The starting design is a nanobody that sits against a largely helical face of its target, a bacterial GIY-YIG domain-containing protein. Every structure and binding outcome here comes from a prediction model, and none has been measured.

The target: MARRPHYHVYVIELSKDVLLEPRFRKSNPDYVEGQPCVYVGMTGLDPDVRFDKHKAGIQANRYVTKYGLRLLPDLYEGFNPMRYEDAQAREVEIGIDLRSAGFGVWQA

The starting nanobody: QLQLVESGGGLVQAGGSMRLSCAASGTVNLFGTGWHRQAPGKQRELVAKIIADFTTYDDSVKGRFTISRDNTKNTVYLQMNSLKVEDTAVYYCAARELRRRGRTYWGQGTQVTVSS

Predicted complex (target, then binder):
């Protein structure tokens, strides 16, 4: 039997204090001041579970641990679930589109 | 394919109010939705945009116009208050689909005419 799709993309709002991080700034040369800052990721877990792991520092991105505020499901929920390769491509596309709108974006 | 249908335009006196609607059909995976307008002889300009629950307004409409979204109806609204003659334009709904980088979908436009 073919494996059922179970990968998820997700977007987390970051506190604008993340703009104090030099590497975040360098990764966002087109950031428009006042626009939101976000983390875009992919997981085999439910995004709510993945967010909780980030906040607890478990296999976590340090910007999400320190600056993560909430999930933004309006930006991703309609795509999930997906096969692994489709989720990888979607994660990249979301980052590109949000940067083009002037958002600060982190993807690791 | 995403289709956008505007409604609600027409003639209104200066100082009046009007609400525009933009109904999206087809795919619902939208990056963001907004309103642009084009007055005769002018370039099309952004009026208001909504991405998730973050809104952006052109300075000329800030405080007078409000963009909102009803996800259950797949519809975006532009409430226009304290209308001025210079708000006269064709208003276009625009949306970007997240799966297609750089692609913007446009409605056919609805005329708004503000008379003094």

Numbering runs sequentially along each chain and follows no antibody scheme. In the binder's CDR1 loop, N29 rests on target G78, and F31 on target D97, L98 and A101. In CDR2, I51 meets target F103, A52 meets target L75, D53 forms a salt bridge with target R70, and F54 lies against target E13, P36 and L72. From CDR3, the binder's own L98 touches target F79. This design is our first template, the running best on which each round makes a substitution.

What happens when D53L puts a leucine in place of the binder aspartate that pairs with target R70? Predicted affinity falls, and the template stays. The variant has no reliable pose, but a likely cost is that leucine offers the arginine neither a charge nor a hydrogen bond.

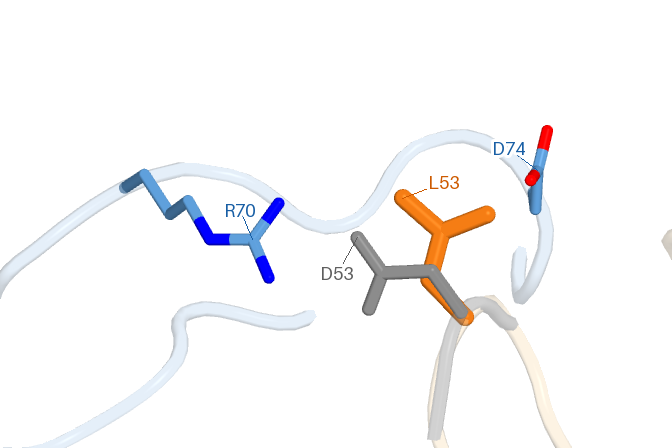
D53L is laid onto the earlier pose near target R70 and D74, with the old side chain gray, the new one orange and target residues blue. Here and below, any dashes link polar atoms that lie close in one sampled model; the text counts only contacts that most of the models share.

Binder L98 touches target F79, so what does the aromatic ring of L98F do there? The variant outperforms the template in silico by a wide margin and replaces it. F98 keeps the contact with target F79 and also reaches target L75, I94 and D97. The larger, flatter side chain probably fills a mostly hydrophobic patch between helices that leucine only partly covers.

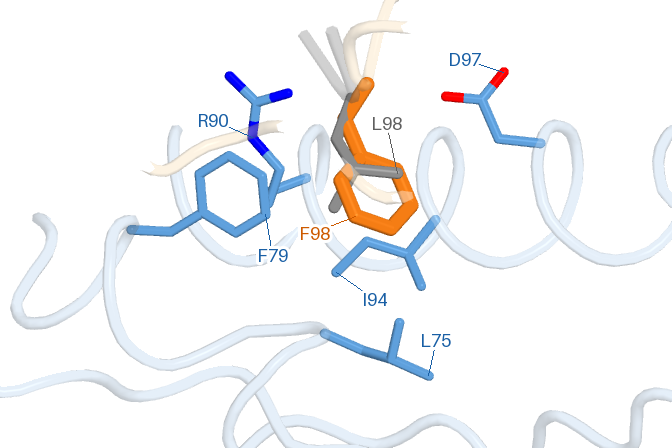
L98F is shown among target L75, F79, R90, I94 and D97.

How does the binder respond to A52V, which enlarges the alanine resting on target L75? It underperforms in silico, so alanine stays. Valine touches target D74 as well as L75, but the hydrogen bond from binder N71 to target D74 is lost. The branched side chain may crowd that aspartate away from its partner.

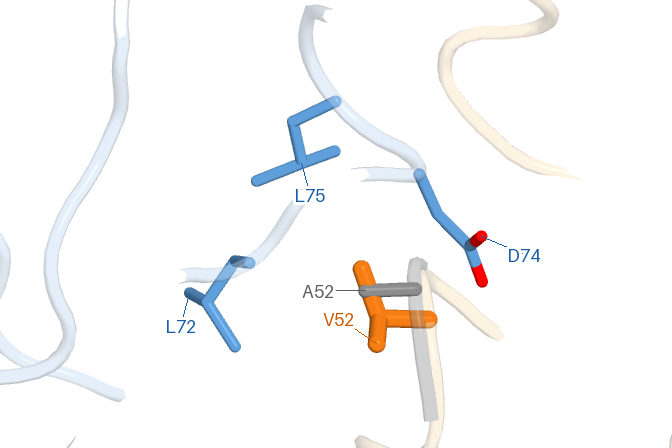
A52V appears beside target L72, D74 and L75.

What about L30N, at a CDR1 leucine that only grazes target D74? Predicted affinity falls steeply, and the substitution is dropped. No dependable pose emerges, and so faint a contact does not explain the loss. The leucine may help hold its own loop in shape.

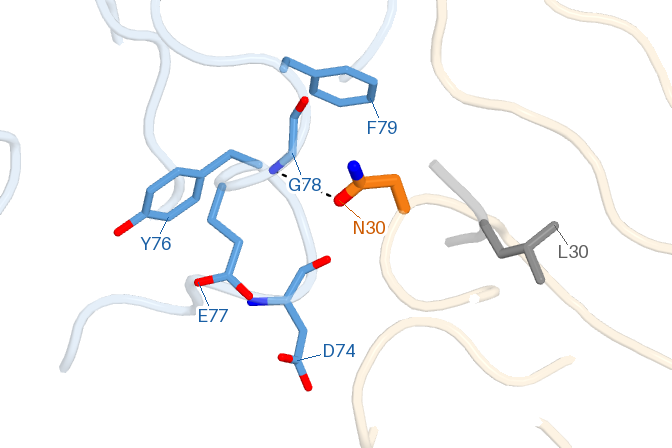
L30N is drawn with target D74, Y76, E77, G78 and F79.

With F98 now in the template, how does D53L fare when it again removes the salt bridge to target R70? This time it underperforms badly in silico, and D53 remains. The pose is once more uncertain, though a greasy side chain beside a charged arginine is still a plausible cause.

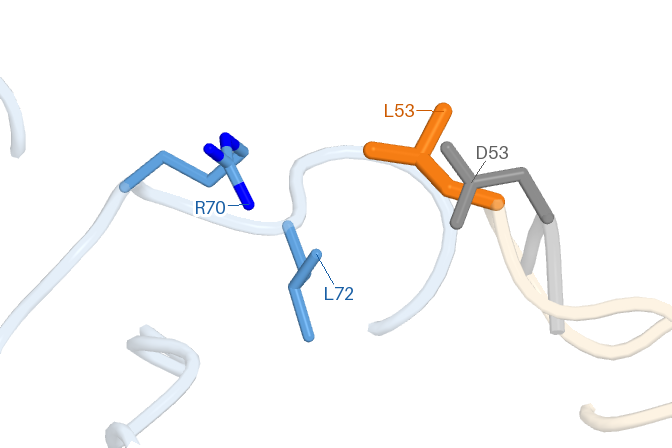
D53L is seen next to target R70 and L72.

Binder R100 barely reaches target E93, so what follows from R100V? Predicted affinity is about the same, and the template keeps its arginine. Valine settles against target E93 and I96. Perhaps this packing only makes up for a lost attraction between opposite charges.

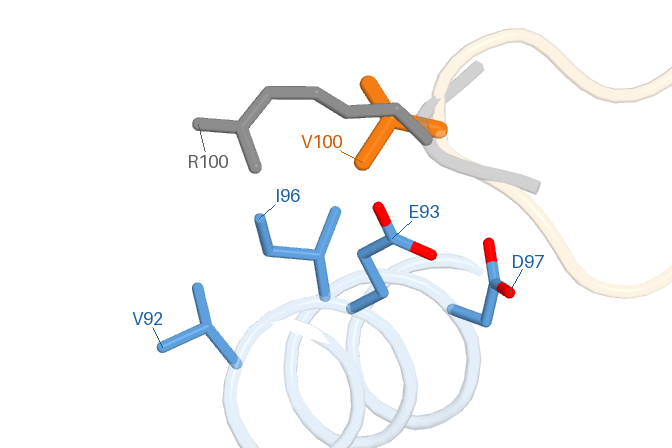
R100V is shown with target V92, E93, I96 and D97.

And R96T, which shortens a binder arginine that hydrogen-bonds to target S100? The variant runs level with the template in silico and is not carried forward. Threonine makes no consistent contact with the target, which suggests that the hydrogen bond contributes little.

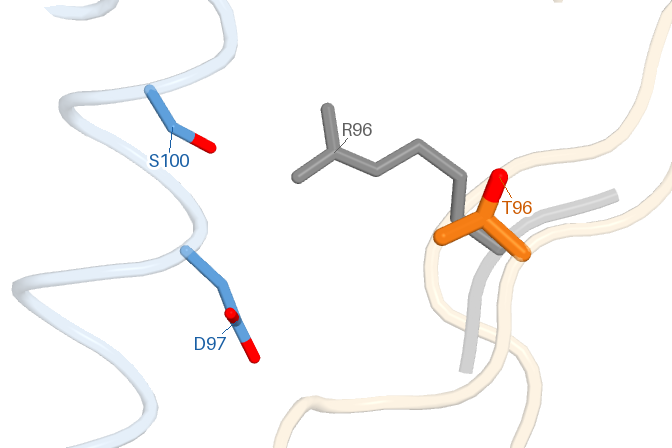
R96T appears near target D97 and S100.

Binder F54 now lies against target E13, P36, L72 and F103. What comes of exchanging one hydrophobic residue for another with F54I? A large fall in predicted affinity, so phenylalanine stays. The variant cannot be placed with confidence, but a short, branched isoleucine probably fails to span the surface that the ring covers.

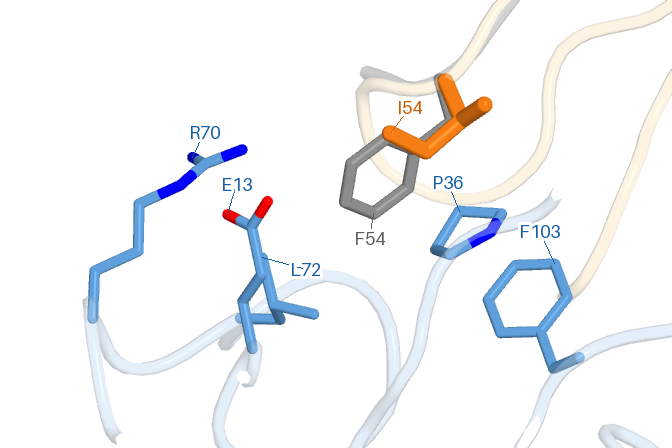
F54I is laid onto the earlier pose among target E13, P36, R70, L72 and F103.

How does a flexible chain, introduced by F98M, compare with the binder ring that touches target L75, F79, I94 and D97? It underperforms in silico and is set aside. Methionine holds target L75 and F79 but misses I94 and D97. Binder N71 also loses its bond to target D74, while binder R96 trades target S100 for a salt bridge with target D97. Poorer coverage of the patch is the likely cost.

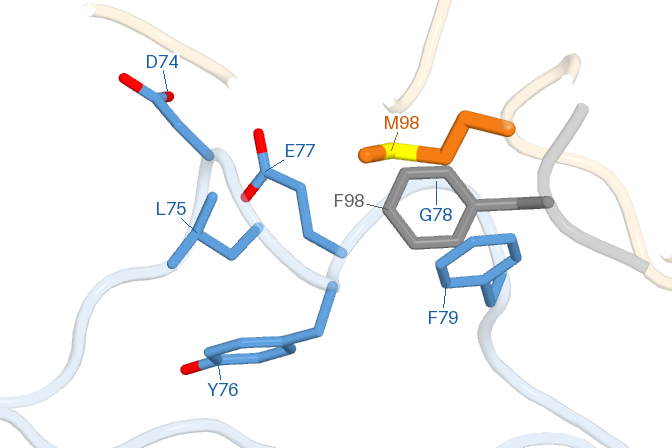
F98M is shown by target L75, G78 and F79, with the old binder laid onto the new pose.

Binder K49 only brushes target A101. What does K49P do? Predicted affinity falls sharply, and lysine is retained. There is no trustworthy pose to inspect. Proline restricts the backbone and removes an amide hydrogen, so the damage may lie in the nanobody's own structure at the base of CDR2.

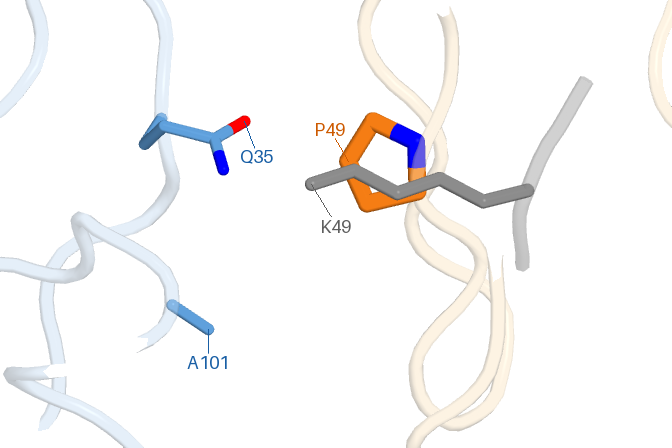
K49P is drawn with target Q35 and A101.

What if F31L trims the CDR1 ring that rests on target D97, L98 and A101? Predicted affinity rises, and this variant becomes the template. Leucine keeps target D97 and L98 while letting go of A101, and binder R96 gains a salt bridge with target D97. The smaller side chain may give the neighboring loops room to settle.

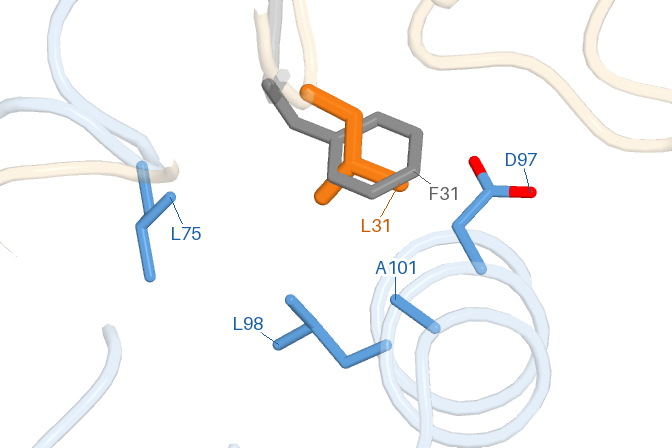
F31L appears among target L75, D97, L98 and A101.

Suppose F54W enlarges the binder ring lying on target E13, P36, L72 and F103: how does the design fare? It underperforms heavily in silico, leaving the template as it is. No pose is reliable. Since tryptophan is aromatic too, the site appears to select for size and shape as well as chemistry.

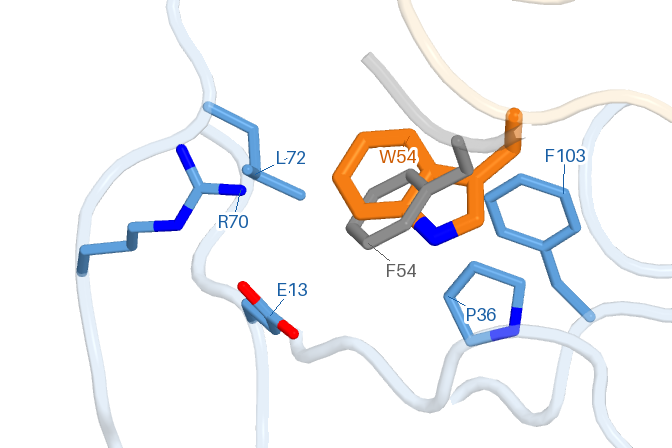
F54W is seen with target E13, P36, R70, L72 and F103.

Binder R99 hydrogen-bonds to target D97 through the backbone. What happens when R99G removes its side chain? Predicted affinity rises greatly, and glycine joins the template. The backbone bond survives, although binder L31 leaves target D97 and binder R96 loses its links to target D97 and S100. Those contacts do not explain the gain. Glycine may allow CDR3 a turn that is strained with a side chain present.

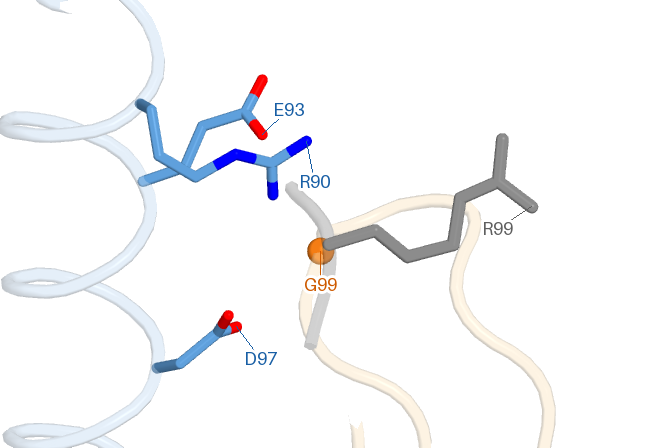
R99G is shown near target R90, E93 and D97.

What is the effect of T56D, which puts a charge where the binder's threonine skims target Q35? Predicted affinity hardly moves, and threonine stays. Aspartate does form a hydrogen bond to target Q35, but that bond may do no more than replace those both groups make with water.

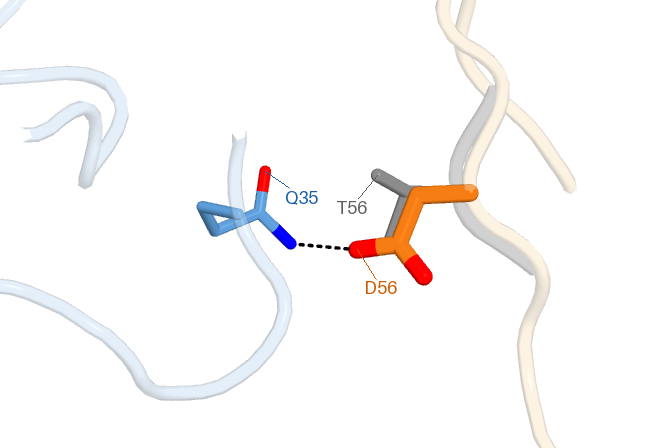
T56D is drawn beside target Q35.

Back at the salt bridge between binder D53 and target R70, how does D53Y compare? It roughly matches the template in silico, which keeps its aspartate. Tyrosine hydrogen-bonds to target E13 and R70 and leans on target L72. Taken with the leucine rounds, this suggests that the position needs a polar partner for the arginine, though not necessarily a charged one.

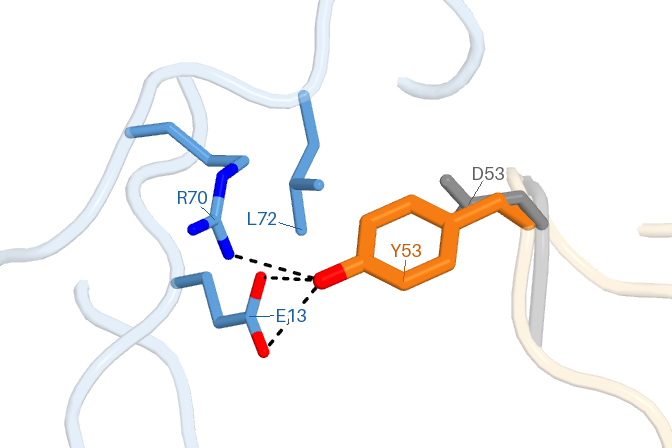
D53Y appears with target E13, R70 and L72.

And what of F54M, which offers methionine to target E13, P36, L72 and F103 in place of the binder's ring? The fall in predicted affinity is large, so F54 remains. Methionine retains target P36, L72 and F103 but loses E13, while binder R96 regains its bond to target S100. A flexible chain probably cannot reproduce the close, flat fit of phenylalanine.

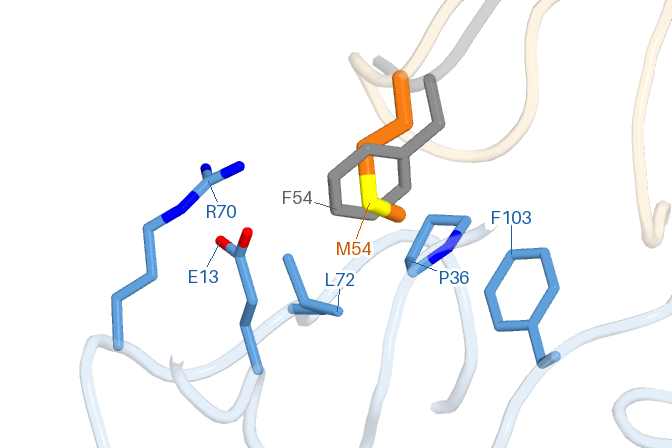
F54M is shown among target E13, P36, R70, L72 and F103.

Binder G99 has its backbone hydrogen bond to target D97. What does adding a small polar side chain with G99N do? The variant underperforms in silico, and glycine is kept. The backbone bond persists, binder L31 returns to target D97, and binder R100 meets target I96. With both asparagine and arginine behind glycine, backbone freedom or lack of bulk seems to matter more than added contacts.

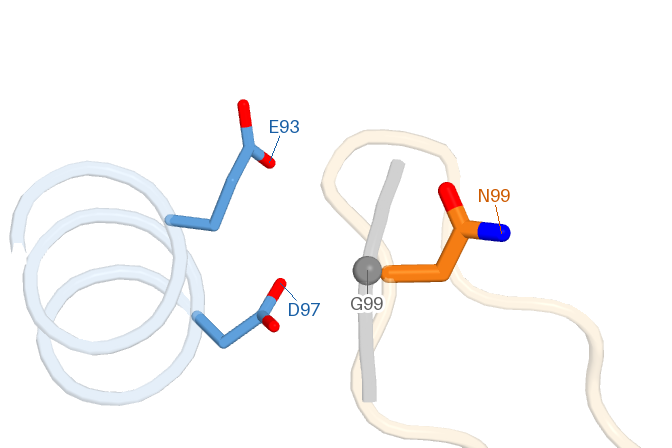
G99N is seen beside target E93 and D97.

Binder F98 touches target L75, F79 and I94, along with the acidic D97. How does a positive charge fare there, with F98R? It underperforms by a long way in silico and is not adopted. Arginine hydrogen-bonds to the backbone of target D74 and L75 and still lies on target L75 and F79, but no longer reaches I94 or D97. Elsewhere, binder L31 gains target D97 and binder K49 bonds to the backbone of target A101. However, binder N29 leaves target G78 and F79, binder N71 loses target D74, and binder D53 comes close to that same negative residue. A charge in this hydrophobic patch seems to shift the whole interface.

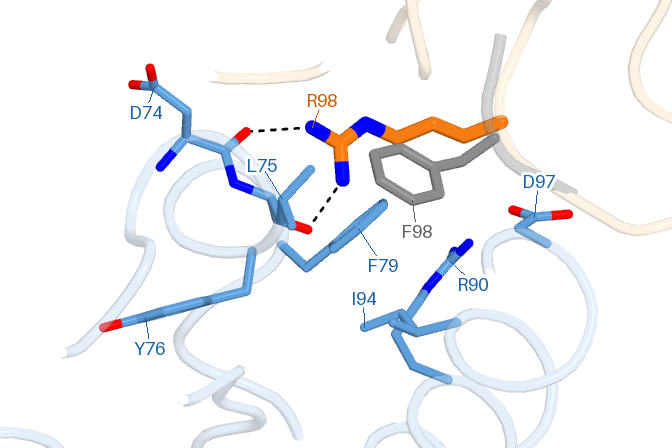
F98R is drawn with target D74, L75, F79, I94 and D97.

The best design of the series therefore carries F31L, L98F and R99G. It far outperforms the starting design in silico, and its interface is predicted with confidence.

Its sequence: QLQLVESGGGLVQAGGSMRLSCAASGTVNLLGTGWHRQAPGKQRELVAKIIADFTTYDDSVKGRFTISRDNTKNTVYLQMNSLKVEDTAVYYCAAREFGRRGRTYWGQGTQVTVSS

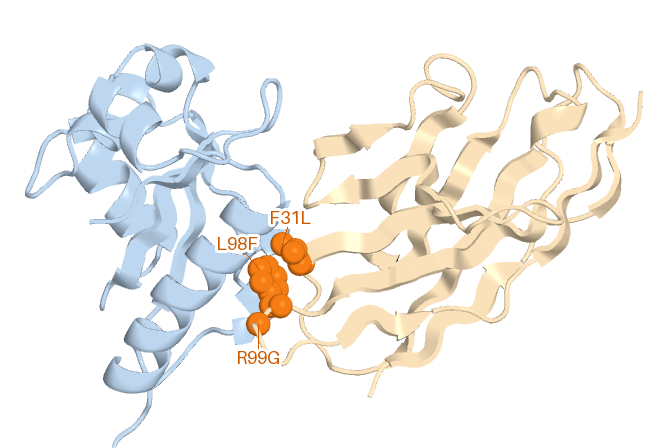
The final complex is shown with the target pale blue, the binder pale orange and the side chains that differ from the start as orange spheres.

What, then, does this target want from a binder? The predictions favor phenylalanine at two anchors: binder F98 across target L75, F79, I94 and D97, and binder F54 against target E13, P36, L72 and F103. Around them, binder N29 rests on target G78 and F79, binder I51 on target F103, and a small A52 on target L75. Framework residues R69 and N71 hold target D74 with a salt bridge and a hydrogen bond. The predictions also favor leucine over phenylalanine at binder position 31, glycine at 99, and a polar partner for target R70 at 53, either aspartate or tyrosine.

Binder positions 56, 96 and 100 appear indifferent to the substitutions tried. Predicted affinity is best served by avoiding aliphatic or oversized replacements at 54, an aliphatic chain or arginine at 98, valine at 52 and leucine at 53. The same goes for asparagine at 30 and proline at 49, where the binder's original residues scarcely touch the target but may support the loops that do.